Designing a minibinder for a bacterial immunity protein

A surface that mixes oily side chains with charged ones poses two problems at once. A binder has to cover the nonpolar groups, yet give the polar groups partners to replace the water they lose. Our target, an Immunity protein 63 domain-containing protein from Alphaproteobacteria (possibly a single domain of it), has such a surface, with aromatic rings on its helices and charges on its strands and loops. All the structures and binding effects described here are computed, and none is measured.

The target sequence is: MHSDLIEELQALTERLWARAGLGDCVQIARERHDDGSPHIEVVAGRYDIVVRERGRELQRIAGLSLSDTARWFLFGMAVAHAQSAELGSRSAPKNAPALASGIQDDGYSRWNWMAPTVDTMSRISSDLGDWTLQEFRRVLSRTPLAEHEKRNARYPLLPAPE

The starting binder, 68 residues long, is: MYVLKVRVPNSQIREILKKVHKSFYEDGKYLVLPSDDEEELERLKRKLRRLLREYGFFNVKLVLKEER

Structure prediction before any mutation:
């Protein structure tokens, strides 16, 4: 008798994702497809997330616990859902100046998918919501929201970290 | 000839691409970076992935393929 560790991961991830109420959970691949999509390898009772493409290993996140691996997939689904929703609701502001780069302001803000991602992860559990918020705070500390991203935000911005 | 295709759903990815490559052309919803040097595009793909992740783009699809 043994448990299939990938089935265990799939089952936990599906159970947790159901709390978000957003539909189908991804199917976690146990076999490589060599197309840039992730698959799972089980090594010594722990999980490696592996991305391969065209005969090359592009990424390996090794030695993950069951819960950390599930979190990786949950976060990916939450982000994908929020980014799809942001795209569908995005509206270019009228008469907005071009961005400093010369590119047209399309009404985009990272906050418009980051905020709903935090909400989705929080619906799954408060710990996942807190972790997600900390990840986005770290991103925004290194690459702050631009002025146009603040203008285009449809959700309350985070307070300044002072 | 090889191409690196990047789906560009927003202005910020477009800005990031301008920082790392001198030329590209648009093909529908994609920006296309051509090169005769596959290894150059592999290096560019890795550089773009790192930069995109710094901005929080953890899931942008970057496709390298051979073209005629």
């Amino acid at each position: 008798m043994h448990s299939d560790l990938i089935e265990e991961l799939q089952a936990l991830t599906e159970r947790l994702w159901a709390r978000a109420g957003l539909g189908d959970c991804v199917q976690i691949a146990r076999e490589r497809h060599d197309d840039g999509s992730p698959h799972i390898e089980v090594v010594a009772g722990r999980y490696d997330i592996v991305v391969r493409e065209r005969g090359r290993e592009l990424q390996r996140i090794a030695g993950l616990s069951l819960s950390d691996t599930a979190r990786w997939f949950l976060f990916g689904m939450a982000v994908a859902h929020a980014q799809s929703a942001e795209l569908g609701s995005r509206s270019a502001p009228k008469n907005a100046p071009a961005l400093a780069s010369g590119i047209q302001d399309d009404g985009y803000s990272r906050w418009n998918w980051m905020a709903p991602t935090v909400d989705t992860m929080s619906r799954i559990s408060s710990d996942l919501g807190d972790w997600t918020l900390q990840e986005f705070r770290r991103v925004l500390s290194r690459t702050p929201l631009a002025e146009h991203e603040k203008r285009n935000a449809r959700y309350p911005l985070l307070p300044a970290p002072e | 000839m090889y191409v690196l295709k990047v789906r560009v759903p927003n202005s910020q990815i477009r800005e990031i691409l301008k920082k790392v490559h001198k030329s590209f052309y648009e093909d529908g919803k994609y920006l296309v970076l051509p090169s005769d040097d596959e290894e150059e595009l592999e290096r560019l793909k890795r550089k773009l992935r790192r930069l995109l992740r710094e901005y929080g783009f953890f899931n942008v699809k970057l496709v390298l393929k051979e073209e005629r």

Each candidate is made by changing the template, meaning the best design so far. The positions changed are always the binder's.

The first candidate changes K to Q at position 18 and L to V at position 64, and computed binding goes up. In the binder's first helix, Q18 still rests against target I103 but gives up lysine's hydrogen bond to the backbone of target S101. In the last strand, where leucine only grazed the target, V64 makes a backbone hydrogen bond to target R54. Valine suits strands and may help position that backbone, though neither change is tested alone. This becomes the template.

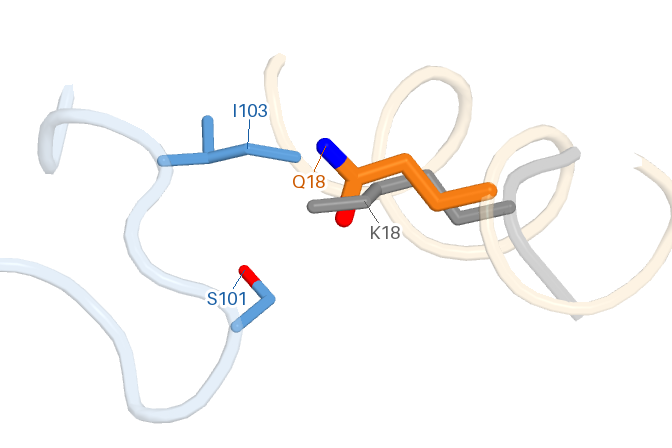
K to Q at position 18 near target S101 and I103, with the old side chain gray, the new one orange and target residues blue. These views use one predicted model apiece and draw its polar contacts as dashes; the text counts only contacts that most of the models share.

Changing E to M at position 15, E to S at position 54 and F to Y at position 58 is predicted to diminish binding. Binder M15 still touches target L99 and I103 but loses glutamate's hydrogen bond to target S101. The other two positions keep their contacts, so that bond is the most visible suspect. The template stays.

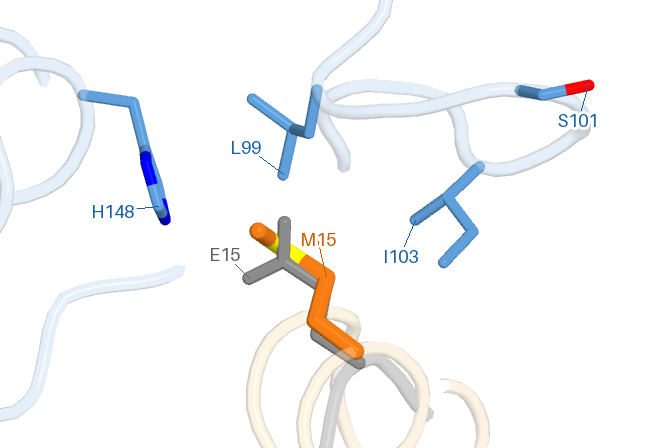
E to M at position 15, with target L99, S101, I103 and H148.

With G to F at position 56 and F to R at position 57, predicted affinity is much lower. In the loop after the binder's second helix, F56 presses on target W113, which glycine only brushed, while position 57 leaves target Y108 and R110 for F75. The binder shifts, losing backbone hydrogen bonds to target T143 and R110. Added bulk at one position and a missing ring at the next may both unseat the loop.

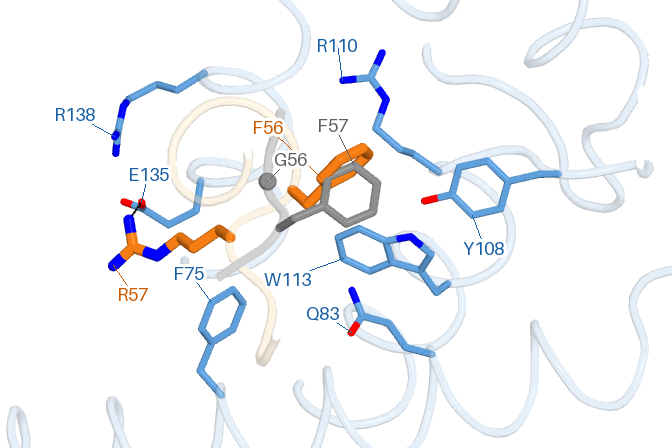
G to F at position 56 and F to R at position 57, with target F75, Y108, R110 and W113.

Next come P to K at position 9, Q to V at position 12 and E to R at position 54. The predicted effect is strongly negative. Binder Q12 lies against target Y108 and R110 and hydrogen bonds to R110 and E149; valine, with no polar tip, keeps none of this. Position 9 loses its backbone bond to target R90, and position 54 trades target T143 for Q83 as the whole binder moves.

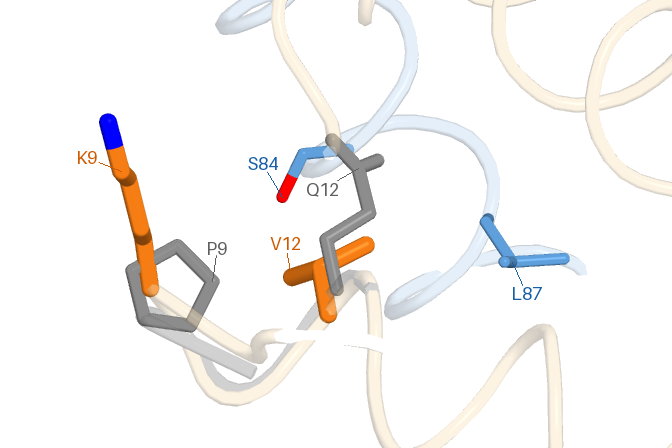
Q to V at position 12 and P to K at position 9 near target S84 and L87, with the old binder laid onto the new pose.

Computed binding goes down sharply with E to D at position 15, E to D at position 54 and Y to R at position 55. The binder can no longer be placed reliably, so only the old contacts offer clues. Binder Y55 rests on target T143 and bonds through its backbone to target R110, which might repel an arginine. The shorter D15 may also fall short of target S101.

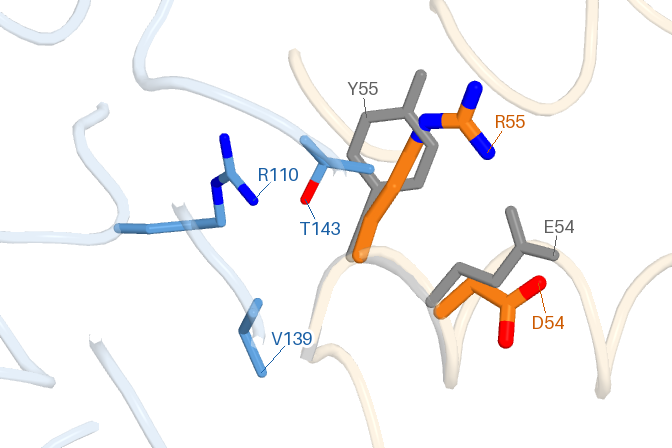
Y to R at position 55 and E to D at position 54, laid onto the template's pose near target R110, V139 and T143.

The combination of N to L at position 10, E to W at position 42 and E to L at position 54 is predicted to be highly deleterious. No dependable complex emerges. In the template, N10 touches target Y108, and E42, on the second helix, forms salt bridges with target R54 and R56. A large, uncharged tryptophan cannot replace that pairing, which may be part of the cost.

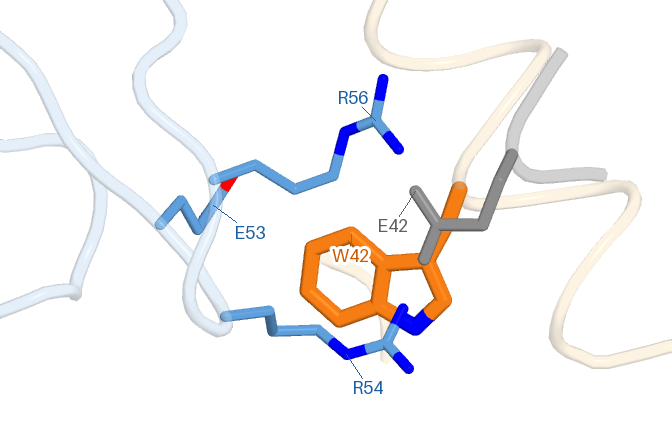
E to W at position 42, with target E53, R54 and R56.

Another candidate pairs R to E at position 49 with G to L at position 56, and predicted affinity is far lower. Its placement is uncertain, but either change could hurt. The first turns a salt bridge with target E53 into a possible repulsion between acids. The second puts a branched side chain where glycine just skims target W113 and V139.

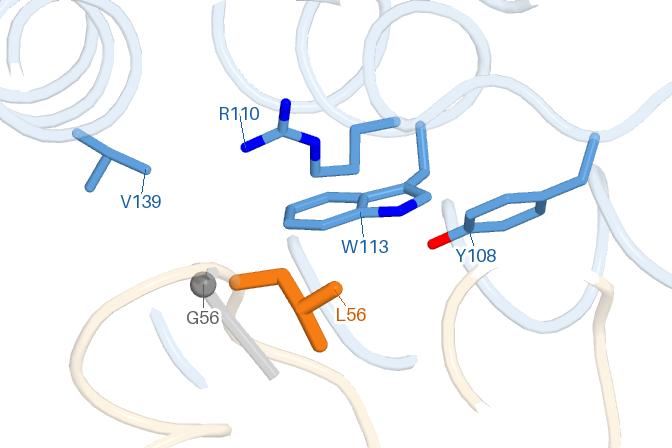
G to L at position 56, with target Y108, R110, W113 and V139.

Changing P to E at position 9, Q to P at position 12 and V to S at position 64 is predicted to diminish binding greatly. The model settles on no clear arrangement. Proline cannot reproduce glutamine's hydrogen bonds to target R110 and E149, and serine may be poorer than valine at holding the strand beside target R54.

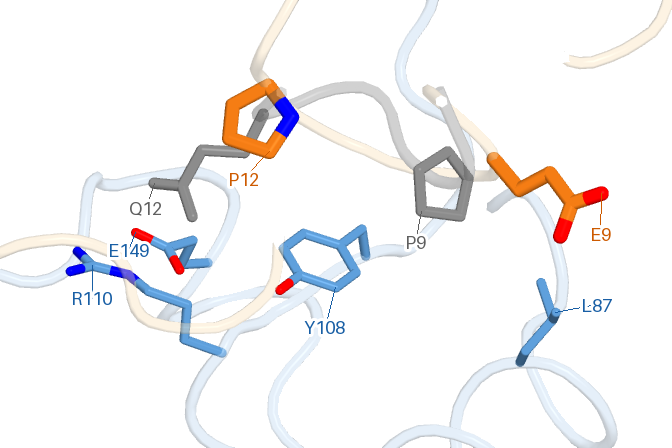
Q to P at position 12 and P to E at position 9, laid onto the template's pose near target L87, Y108, R110 and E149.

For Q to K at position 18, E to D at position 42 and E to Y at position 54, the predicted effect is very negative. There is no trustworthy pose, and the old contacts explain little. Lysine restores the starting residue and aspartate keeps the charge facing target R54 and R56. That leaves some suspicion on tyrosine, although position 54 bonds to target T143 through its backbone.

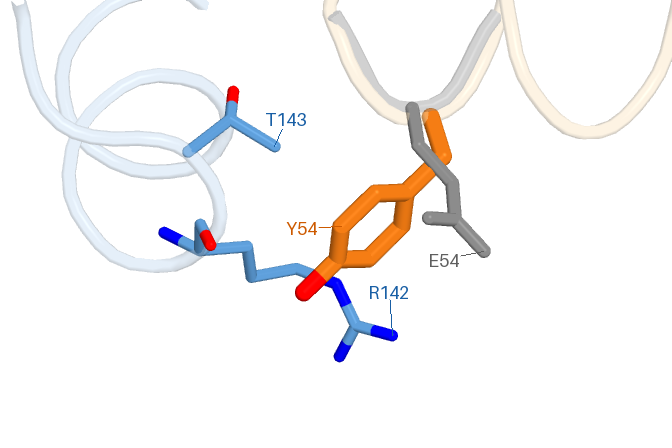
E to Y at position 54, laid onto the template's pose near target R142 and T143.

With E to P at position 15 and R to I at position 46, computed binding goes down steeply. Removing arginine should ease repulsion from target R56, yet the binder finds no convincing position. Proline lacks the backbone hydrogen a helix needs, so it may distort the first helix where glutamate met target L99, S101 and I103. The first candidate is still the template.

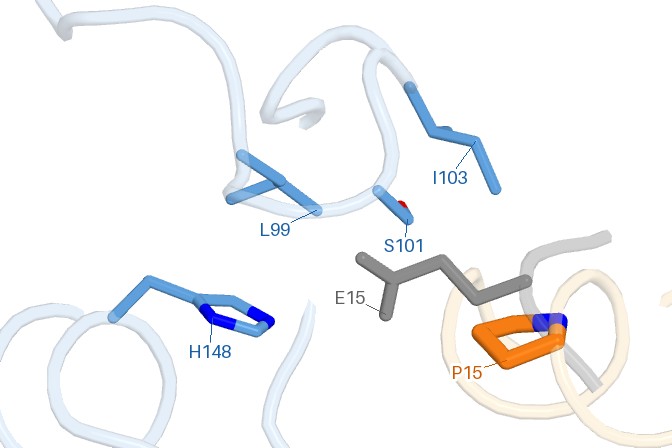
E to P at position 15, with target L99, S101, I103 and H148.

Changing F to Y at position 57 and N to F at position 59 is predicted to boost binding. Binder Y57 keeps a ring against target Y108 and R110, adds a hydrogen bond to Y108 and reaches W113. Where asparagine had no lasting contact, F59 settles onto target W72, F75, G76 and V79. Between them, binder F58 picks up target V139. Covering this oily surface plausibly helps, as may the new bond, and both changes enter the template.

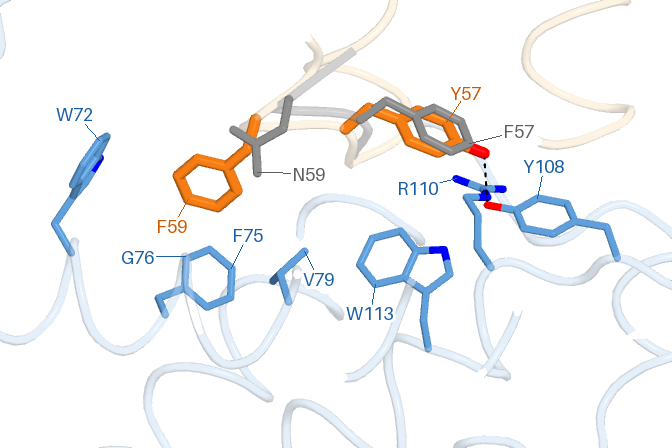
F to Y at position 57 and N to F at position 59, with target W72, F75, G76, V79, Y108, R110 and W113.

The next candidate carries P to S at position 9, K to R at position 61 and E to V at position 67, and predicted affinity is higher. Just before the first helix, S9 keeps the backbone bond to target R90 and adds contact with target L87. Binder R61 hydrogen bonds to the backbone of target D35, whereas lysine had no regular partner. These gains may outweigh binder Q18 parting from target I103. Position 67 stays out of the interface, and all three changes carry forward.

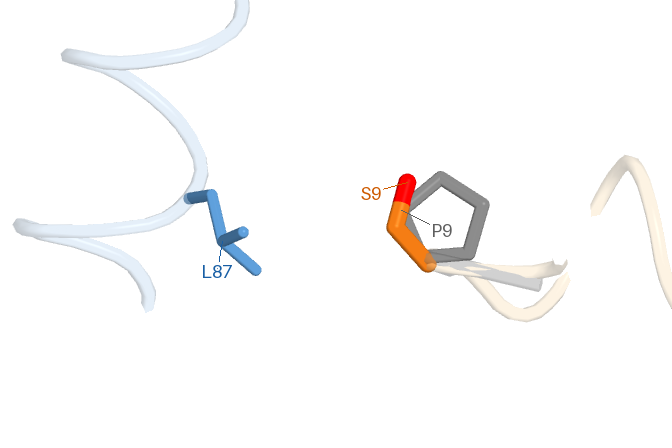
P to S at position 9, with target L87.

Together, R to L at position 14, D to E at position 36 and R to H at position 53 are predicted to be neutral. Leucine leans on target I103 as arginine did, suggesting that this contact mainly needs hydrocarbon. The other two positions had little or no contact to lose. Binder S9 slips off target L87, and the template is kept.

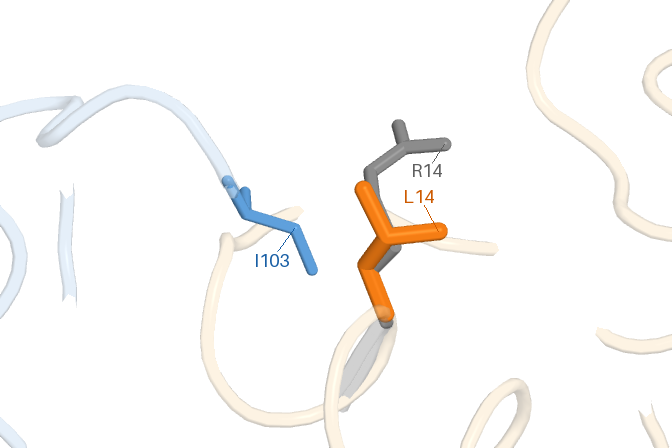
R to L at position 14, with target I103.

Computed binding hardly moves with K to S at position 19 and E to D at position 42. Position 19 does not engage the target. In this template E42 simply rests against target R56, while D42 forms salt bridges with target R54 and R56. However, binder K45 now approaches the like charge of target R54, perhaps offsetting them. Neither change is retained.

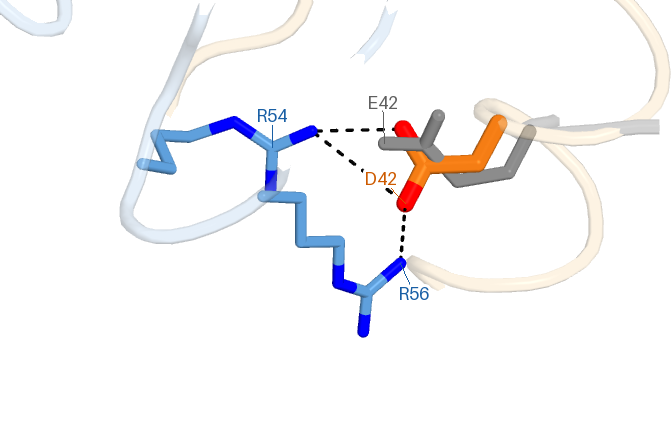
E to D at position 42, with target R54 and R56.

Pairing E to D at position 42 with R to E at position 46 leaves predicted affinity about the same. Aspartate again bridges both target arginines, and position 46 no longer holds a positive charge near target R56. The contacts look better and do not explain the flat result, so the template stands.

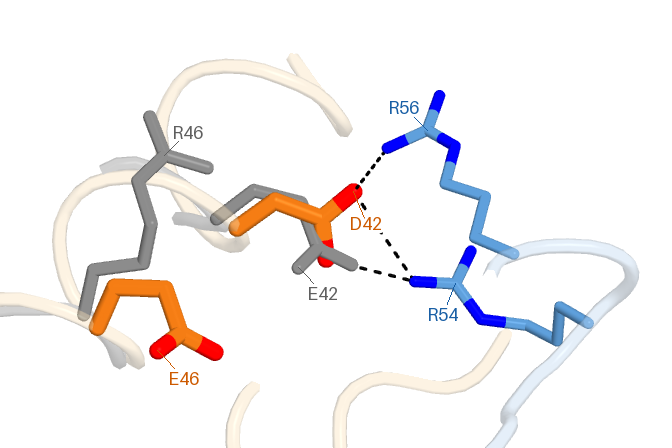
E to D at position 42 and R to E at position 46, with target R54 and R56.

Changing G to R at position 56 and F to R at position 59 is predicted to be severely deleterious. No reliable complex is modelled. The ring that covered target W72, F75, G76 and V79 gives way to a charge that is costly to bury, and the other arginine may crowd the space beside target W113 and V139.

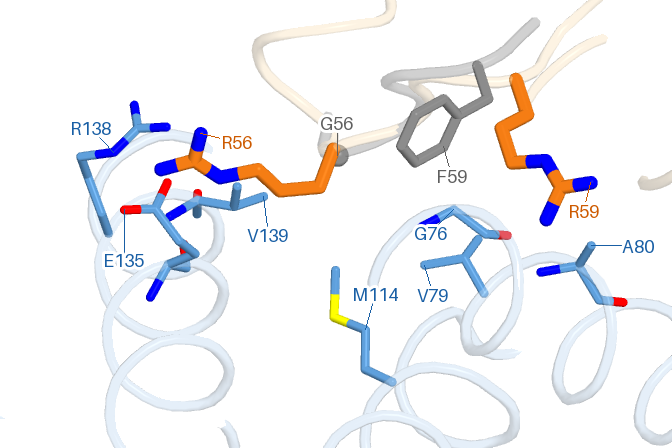
F to R at position 59 and G to R at position 56, laid onto the template's pose near target G76, V79, M114 and V139.

For Y to F at position 30 and E to D at position 42, the predicted effect is negligible. Position 30, on a binder strand, has no lasting target contact either way. Binder D42 pairs with target R56, and binder E54 with target R142, but these salt bridges do not earn a new template.

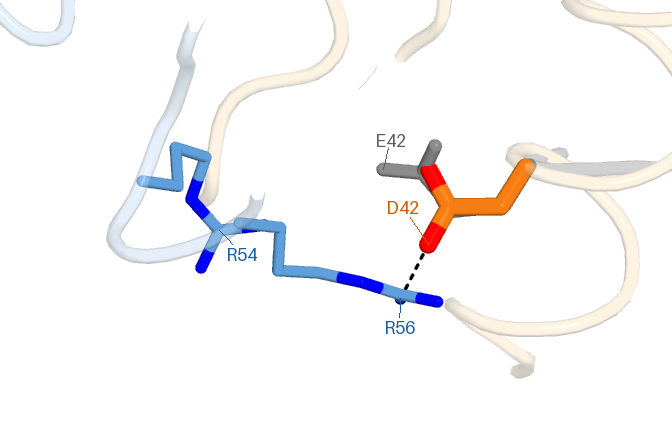
E to D at position 42, beside target R54 and R56.

A candidate with S to D at position 23, E to D at position 42 and L to K at position 51 is predicted to be neutral. Positions 23 and 51 remain outside the interface. Binder D42 bridges target R54 and R56, while R56 loses both its salt bridge with binder E39 and its closeness to binder R46. The charges seem to exchange partners for no net gain.

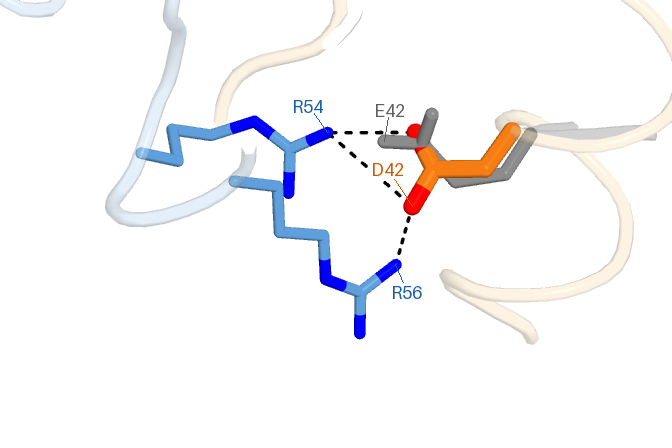
E to D at position 42, shown with target R54 and R56.

The best design is therefore the twelfth candidate, with much higher predicted affinity than the start and a confidently modelled interface. It carries S9, Q18, Y57, F59, R61, V64 and V67.

Its sequence is: MYVLKVRVSNSQIREILQKVHKSFYEDGKYLVLPSDDEEELERLKRKLRRLLREYGYFFVRLVVKEVR

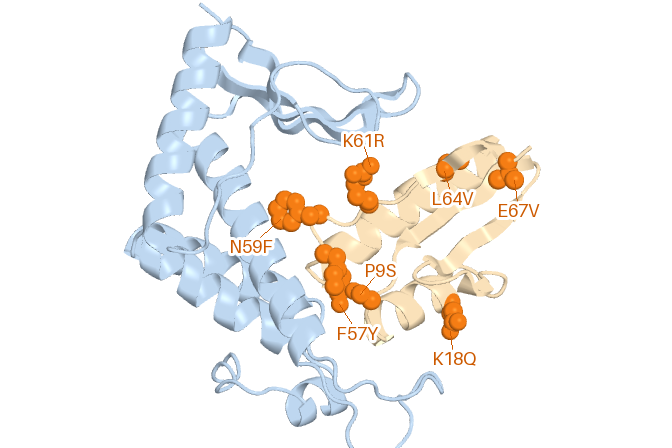
The final complex, with the target pale blue, the binder pale orange and side chains that differ from the start as orange spheres.

Against this target, the predictions favor an aromatic loop at binder positions 57 to 59: tyrosine against target Y108, R110 and W113, then two phenylalanines covering the nonpolar surface around target F75. They favor polar side chains on the first helix, with S11 bonding to target D106, Q12 to target R110 and E149, and E15 to target S101. Binder R61 reaches the backbone of target D35, and the binder's own backbone supplies bonds at positions 9, 54, 55 and 64. Acids on the second helix complement target R54 and R56, although extra salt bridges there bring no computed gain.

The predictions disfavor bulky replacements for binder G56, arginine in place of the rings at positions 55, 57 and 59, and proline in the first helix. Every candidate that replaces binder Q12, E15 or E54 also has lower predicted affinity. Those changes always come with others, so the blame is uncertain, but the predictions favor leaving these residues in place.